# Mutating a minibinder against Streptococcus beta-galactosidase subunit beta

The starting design is a 93-residue minibinder that sits against strands and loops of Streptococcus beta-galactosidase subunit beta.

Target sequence: MLYDVLENIRRYKGIHRHLDVAIDFLLTRDLRSLTDGKHVILEDKVVLFIQHNCLNKEDNALFEYHKRYADLHLLVEGNERVRYGLGYKQEAVSFDEASDIGFVTCERTYDLDLGNDCFCYFFPNEAHQPNGFNDDGDAVTKCLIKVLMED

Starting binder: NFENLTSEEVQKIAKDFAEKAKEEAEKRGFDPKKIKAFRISSRGPLYLFIHKGEPIGYLNIDNPDSSSLFKKIKDYKKWKKIFEKLLEELKNQ

Folding the sequences together gives this model.
Amino acid sequence: MLYDVLENIRRYKGIHRHLDVAIDFLLTRDLRSLTDGKHVILEDKVVLFIQHNCLNKEDNALFEYHKRYADLHLLVEGNERVRYGLGYKQEAVSFDEASDIGFVTCERTYDLDLGNDCFCYFFPNEAHQPNGFNDDGDAVTKCLIKVLMED
Amino acid sequence: NFENLTSEEVQKIAKDFAEKAKEEAEKRGFDPKKIKAFRISSRGPLYLFIHKGEPIGYLNIDNPDSSSLFKKIKDYKKWKKIFEKLLEELKNQ
Repeated sequence: MLYDVLENIRRYKGIHRHLDVAIDFLLTRDLRSLTDGKHVILEDKVVLFIQHNCLNKEDNALFEYHKRYADLHLLVEGNERVRYGLGYKQEAVSFDEASDIGFVTCERTYDLDLGNDCFCYFFPNEAHQPNGFNDDGDAVTKCLIKVLMED
Repeated sequence: NFENLTSEEVQKIAKDFAEKAKEEAEKRGFDPKKIKAFRISSRGPLYLFIHKGEPIGYLNIDNPDSSSLFKKIKDYKKWKKIFEKLLEELKNQ
């Protein structure tokens, strides 16, 4: 997983060509100028979503993960807690291939503060729990980029 | 279609859906206070339904036909009836 200030995102070029496409888009565009909803950057390989989310205030033991796509999370406005999960994973349900999503429990969890100056990136098979309340308002404007990590 | 809904419309639909889920579950003997729905980060407005800590299924508000129950859940037949009714109501909104 990657977690850094957005100003440092250029350092992560060279990991995967589809991630490079996402980074280049973020370096050249003002996200506040994008309309709500889906924006296709590169076919089905790099797709950006502008979302308006209410944050979860209740506890949830389930972490989501994907097998094909990575998630790049950053905020246009607001503050969100995103959790990263490690350790023994028990499959709560069978993986959903059509939605590219599964759910696990994790032995260790780490809280990440996701404001408008940070991003996080979860590779395929990395457990994460986004949309957490972070003591600073319960609504966010979020940029989510789905990045296909297959060649 | 998620691209055509405002943030306020998505939140209202999700809230109304959660309340209807509690009502339908109560009719079938579940405790409505044990049902929770969480927005998960995905391509669209996808909500994970949990009952007493068990994941039950998810609902895709933008594409209800892609919604599903998880396999091997306890009381699958009861949850299937609840989910089918909720999906039908969502499609008619």

The binder's first strand runs past target Asn56, Glu58 and Asn60, and the following loop reaches target Phe103 and Lys146. Further strands cover target Leu62, Asp96 and Ile101, while the first helix meets target His52. However plausible, all structures and binding effects here are computed, not measured.

Each trial mutates the parent sequence, meaning the best binder so far.

## Trial 1: Q11S+K36H+P55W

Binder Gln11 grazes target residues 52–54, Lys36 forms a salt bridge with target Glu58, and Pro55 rests on target Leu62. Predicted binding is reduced. No reliable pose emerges, leaving the cause unclear.

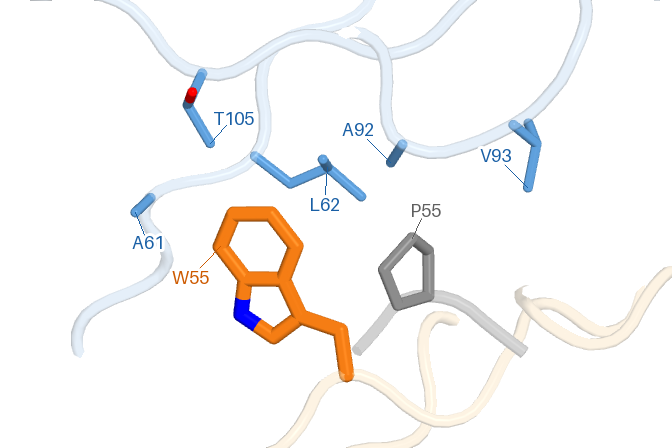
P55W near target Leu62 and Val93, with the old side chain gray, the new orange and target residues blue. In every panel, a dashed line is a polar contact in that particular model; only those that persist from model to model count as bonds in the text.

## Trial 2: R43F+Y58E

Binder Arg43 lies against target Lys146, and Tyr58 hydrogen-bonds to target Asp96. The calculation disfavors the pair and gives no dependable pose. A glutamate beside that aspartate may be repelled.

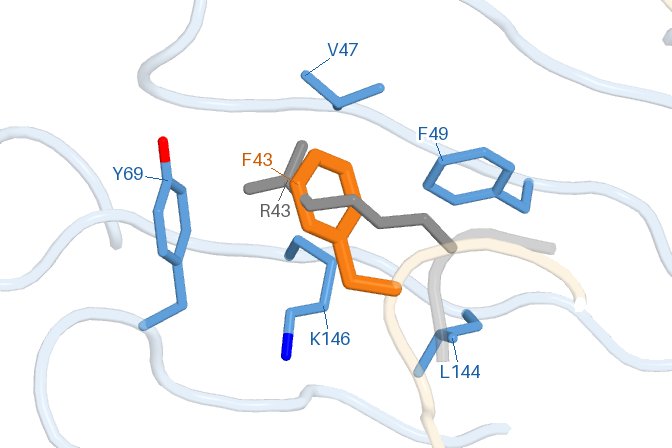
R43F near target Phe49, Tyr69 and Lys146.

## Trial 3: I40V

Ile40, in the binder's loop, touches target Phe103. Predicted affinity increases, and I40V is kept. Valine preserves the contact, although binder Lys36 loses its salt bridge; the contacts do not explain the gain.

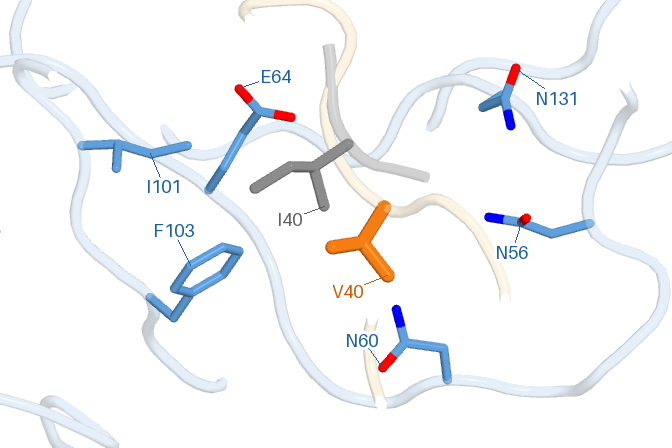
I40V beside target Ile101 and Phe103.

## Trial 4: R43F+I50S+S68K

Binder Arg43 now touches target Tyr69 and Lys146, Ile50 has no stable target contact, and Ser68 brushes target Val93. Predicted binding is greatly improved, and all three mutations enter the parent sequence.

In a shifted pose, Phe43 adds target Phe49 to its neighbors, Lys68 pairs with target Asp96, and the binder's Lys36 bridge returns. Aromatic packing and charge pairing may both contribute. R43F also appeared in trial 2, so a combination's result need not reflect each member.

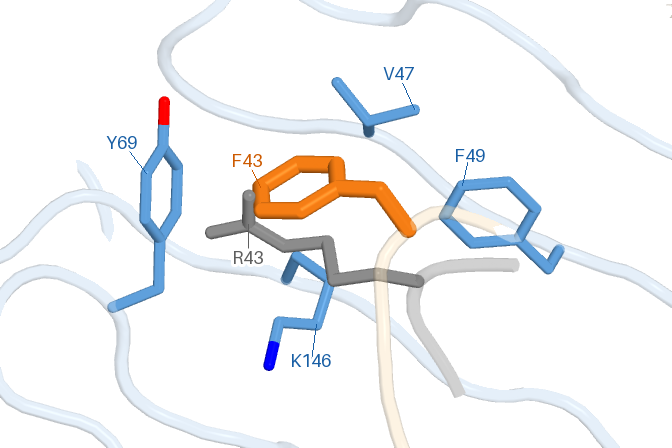
R43F near target Phe49, Tyr69 and Lys146, with the old binder laid onto the new pose.

## Trial 5: T6K+A18L

Binder Thr6 skims target Asp36, while Ala18, in the first helix, has no lasting target contact. The variant is predicted to bind better, and both mutations are carried forward. Lys6 lies against target Asp36, where its length and positive charge may help. Leu18 stays off the interface, though an indirect contribution is possible.

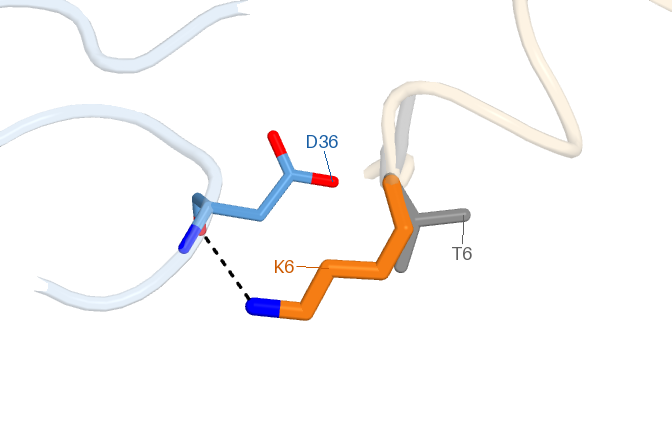
T6K beside target Asp36.

## Trial 6: K36H

Binder Lys36 makes its salt bridge with target Glu58. Predicted affinity decreases. Histidine still touches the glutamate but loses the bridge, probably because it is shorter and mostly uncharged.

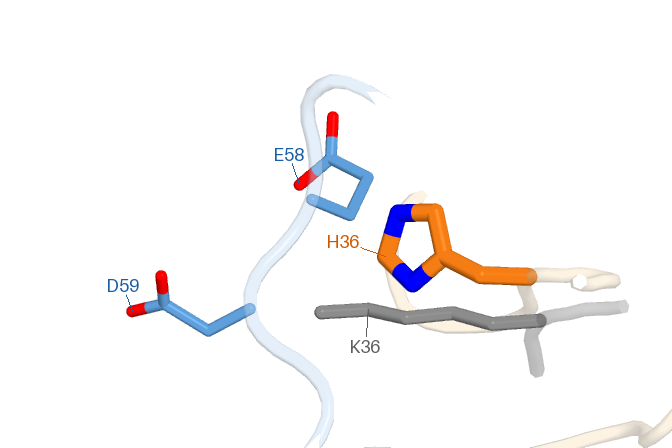
K36H near target Glu58 and Asp59.

## Trial 7: F2Q+E3N+F38T

Binder Phe38 lies across target Asn56 and Asn60; Phe2 and Glu3 have no consistent partners. The calculation strongly disfavors this set. Gln2 reaches target Lys38, but Thr38 loses target Asn60, suggesting that threonine is too small to span this loop.

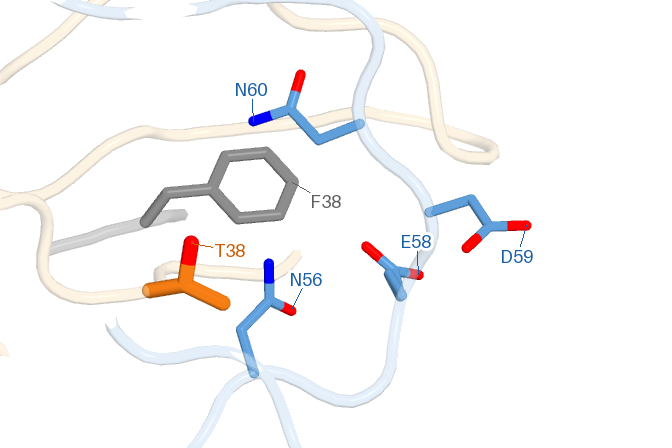
F38T near target Asn56 and Asn60.

## Trial 8: F2M+F38L

The binder's unengaged Phe2 changes again, along with Phe38 on the two target asparagines. The pair is predicted to weaken binding. Met2 remains unengaged and Leu38 touches both asparagines, but binder Ser41 loses hydrogen bonds. A flat ring may seat the strand and following loop better.

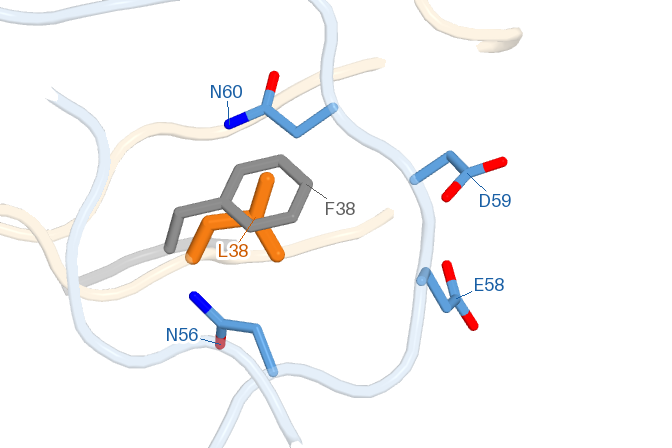
F38L near target Asn56 and Asn60.

## Trial 9: V40M+S41H+F43E

Binder Val40 touches target Ile101 and Phe103, Ser41 hydrogen-bonds to target Glu64, His66 and Lys146, and Phe43 occupies the target's aromatic patch at Phe49 and Tyr69. Predicted affinity decreases sharply. With no trustworthy pose, crowding in the loop and a charge on that patch are only possible explanations.

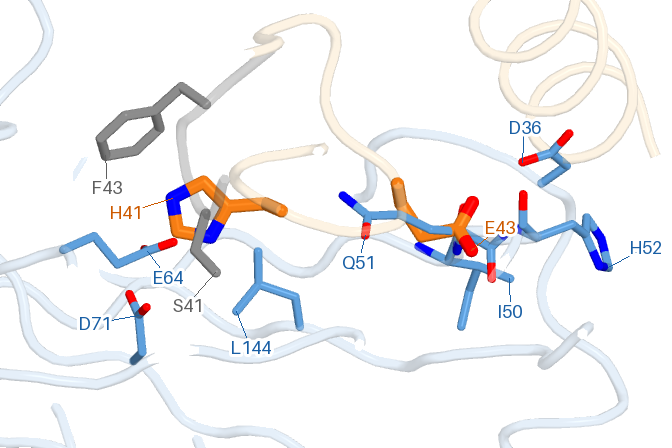
S41H and F43E laid onto the parent's pose, with target Gln51, Glu64 and Asp71.

## Trial 10: F38L+S41E+L59M

Binder Phe38 covers the target asparagines, Ser41 bonds through its hydroxyl to target Glu64, and Leu59 has no regular target contact. This variant is predicted to bind much worse.

Leu38 keeps both asparagines, and Met59 gains no partner. Glu41 forms a salt bridge with target Lys142 but presses against target Glu64 without the hydroxyl's bond. Since the earlier F38L variant suffered less, bulk and repulsion at binder position 41 are likely factors.

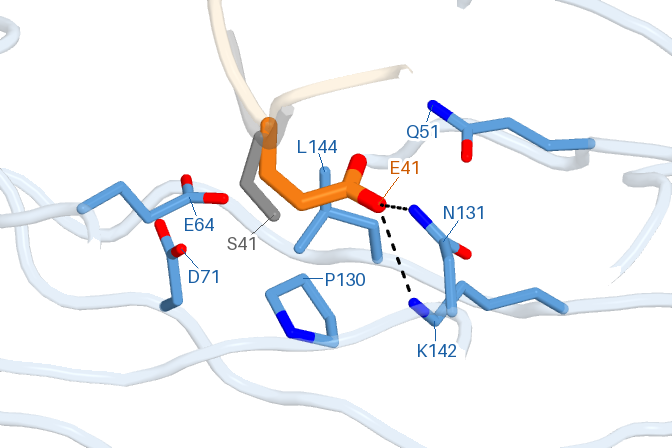
S41E among target Glu64, Lys142 and Leu144.

## Trial 11: N1Y+K36Y+F38S

Binder Asn1 has no steady partner, Lys36 pairs with target Glu58, and Phe38 spans the neighboring asparagines. Predicted binding is greatly reduced. Tyr1 adds no contact, Tyr36 cannot form the salt bridge, and Ser38 hardly reaches the target. The last two losses probably compound.

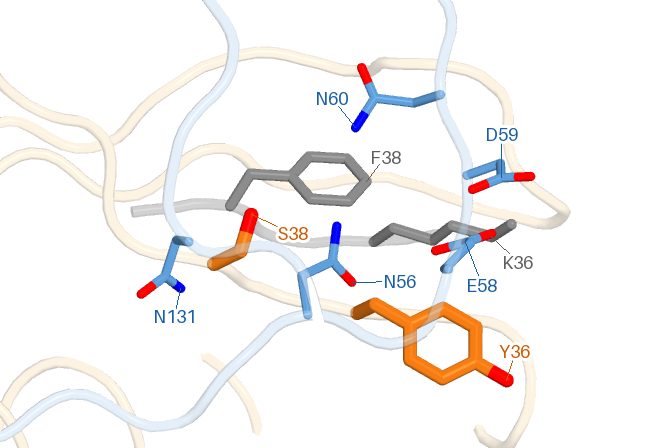
F38S and K36Y near target Asn56, Glu58 and Asn60.

## Trial 12: K6T+F38K

Binder Lys6 rests on target Asp36, and Phe38 on target Asn56 and Asn60. The pair is disfavored by the calculation. Thr6 only grazes its partner. The pose shifts, with binder Lys38 bonding to the backbone of target Glu58 while Lys36 loses that residue, apparently a poor exchange.

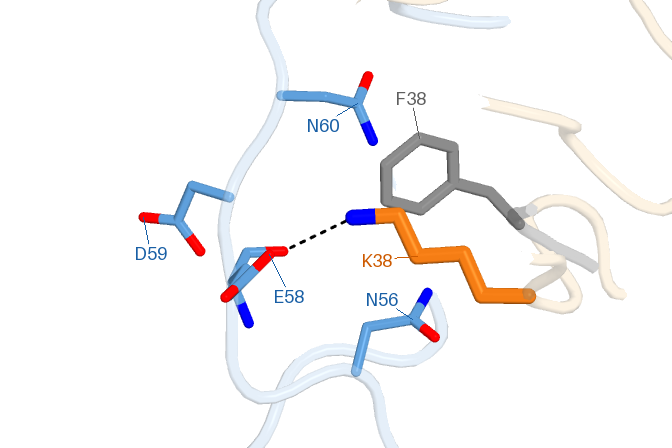
F38K near target Asn56 and Glu58.

## Trial 13: K6S+K27E+F43G

Binder Lys6 meets target Asp36, Lys27 has no stable target contact, and Phe43 covers the aromatic patch. Predicted affinity decreases. Glu27 stays off the interface, while Ser6 and Gly43 make only glancing contact, so lost packing is the likely cost.

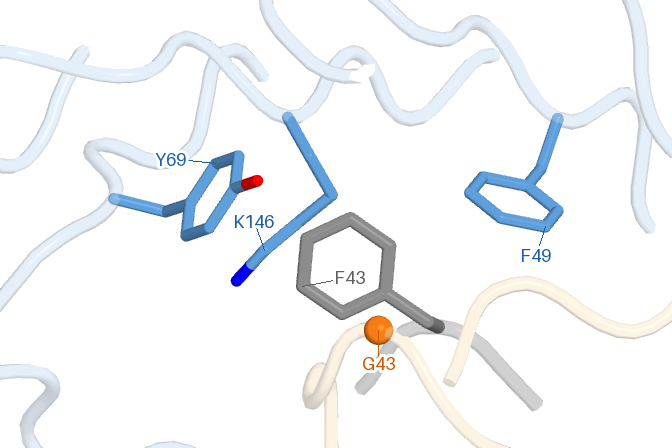
F43G near target Phe49, Tyr69 and Lys146.

## Trial 14: K36R+F43Y

Binder Lys36 bridges to target Glu58, and Phe43 contacts target Phe49, Tyr69 and Lys146. These conservative mutations are predicted to weaken binding greatly. Arg36 keeps the bridge, but the pose moves and Tyr43 retains only target Phe49. The added hydroxyl may fit poorly, though arginine could share responsibility.

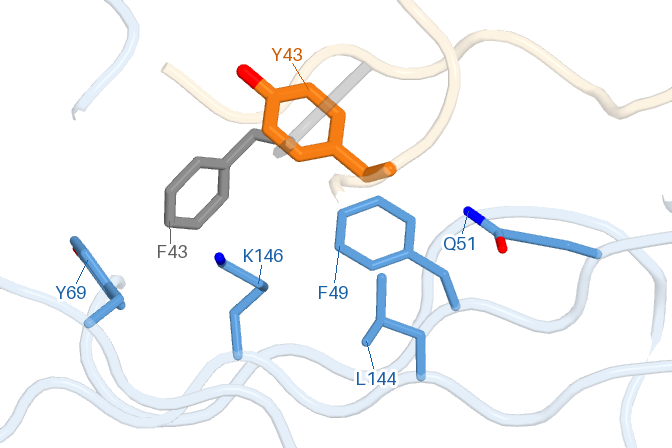
F43Y near target Phe49, Tyr69 and Lys146.

## Trial 15: F38A+F43E

These two binder phenylalanines cover the target's asparagines and aromatic patch. Predicted affinity decreases steeply. In an altered pose, Ala38 keeps only target Asn56 and Glu43 scarcely meets the patch, consistent with losing two packing surfaces together.

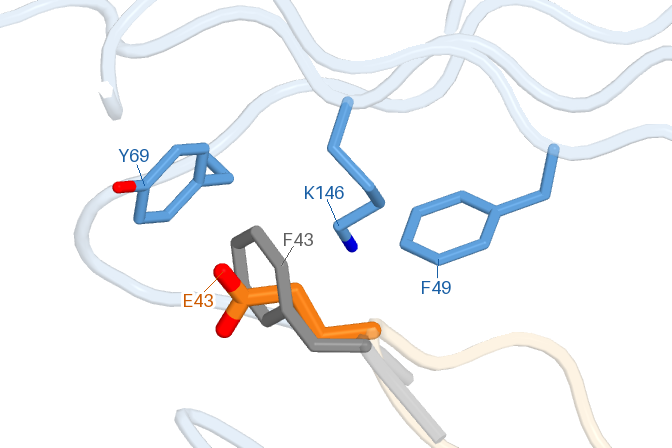
F43E near target Phe49, Tyr69 and Lys146.

## Trial 16: F38H

Binder Phe38, against target Asn56 and Asn60, now changes alone. The variant is predicted to bind worse. Histidine touches the first asparagine and hydrogen-bonds to the second, but the pose shifts and binder Ser41 loses backbone hydrogen bonds. The new polar contact apparently fails to compensate.

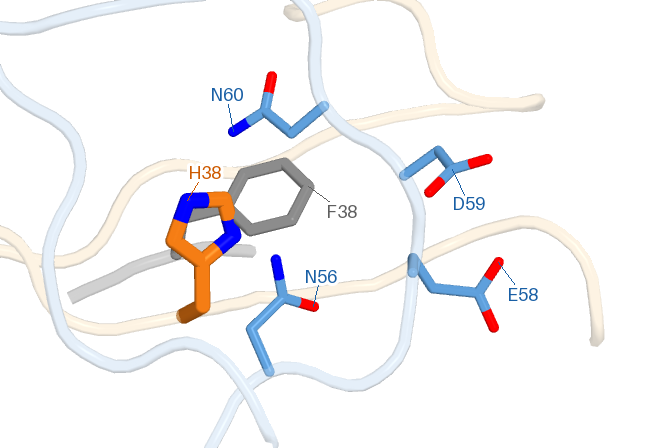
F38H near target Asn56 and Asn60.

## Trial 17: P55W

Pro55, on the binder's third strand, nestles against target Leu62, Ala92 and Val93. Predicted binding is much reduced. Tryptophan meets target Asn60 and Leu62 as the binder moves, and binder Phe38, Val40 and Ser41 lose contacts. The large ring probably cannot fit where proline sits.

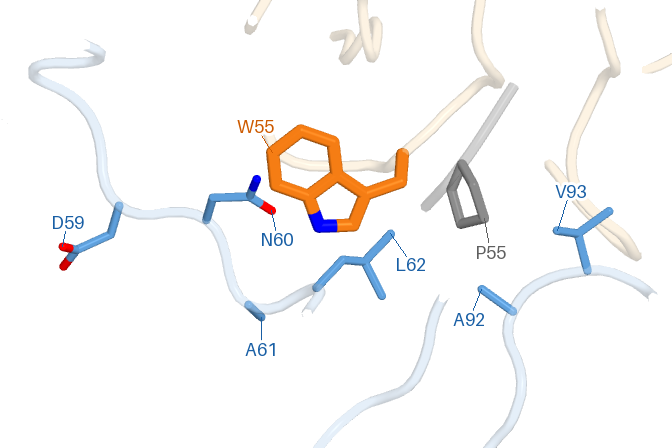
P55W near target Asn60, Leu62 and Val93.

## The resulting design

The best design is that of trial 5, carrying T6K+A18L+I40V+R43F+I50S+S68K. It is predicted to bind far better than the start, with a confidently modelled interface.

Final binder: NFENLKSEEVQKIAKDFLEKAKEEAEKRGFDPKKIKAFRVSSFGPLYLFSHKGEPIGYLNIDNPDSSKLFKKIKDYKKWKKIFEKLLEELKNQ

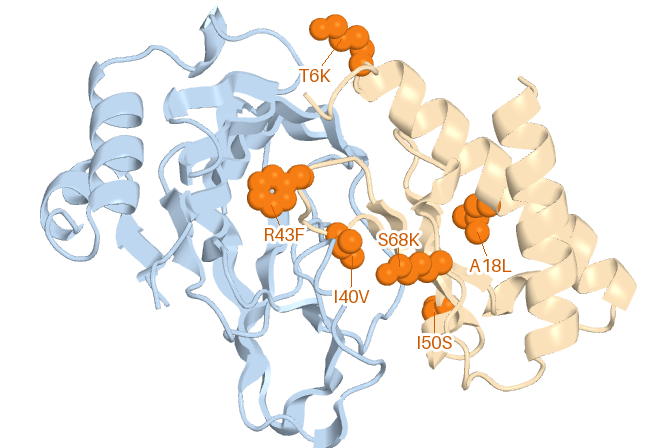
The final complex, with the target pale blue, the binder pale orange and mutated side chains as orange spheres.

## What this target wants from a binder

The predictions favor phenylalanine at binder position 38, across target Asn56 and Asn60, and at 43, against target Phe49, Tyr69 and Lys146. Between them they favor compact residues: Val40 on target Ile101 and Phe103, and Ser41 bonded to target Glu64. Binder Pro55 suits the hydrophobic surface around target Leu62.

Around this core, the favored design places Lys36 at target Glu58, Lys6 at target Asp36, and Lys68 with Tyr58 at target Asp96. Only binder positions 36, 38, 40 and 55 are tested singly, so the other preferences are less certain.

The calculations argue against losing the charge at binder position 36, adding bulk at 41 or 55, placing glutamate at 41, 43 or 58, and replacing either phenylalanine, even with a similar side chain.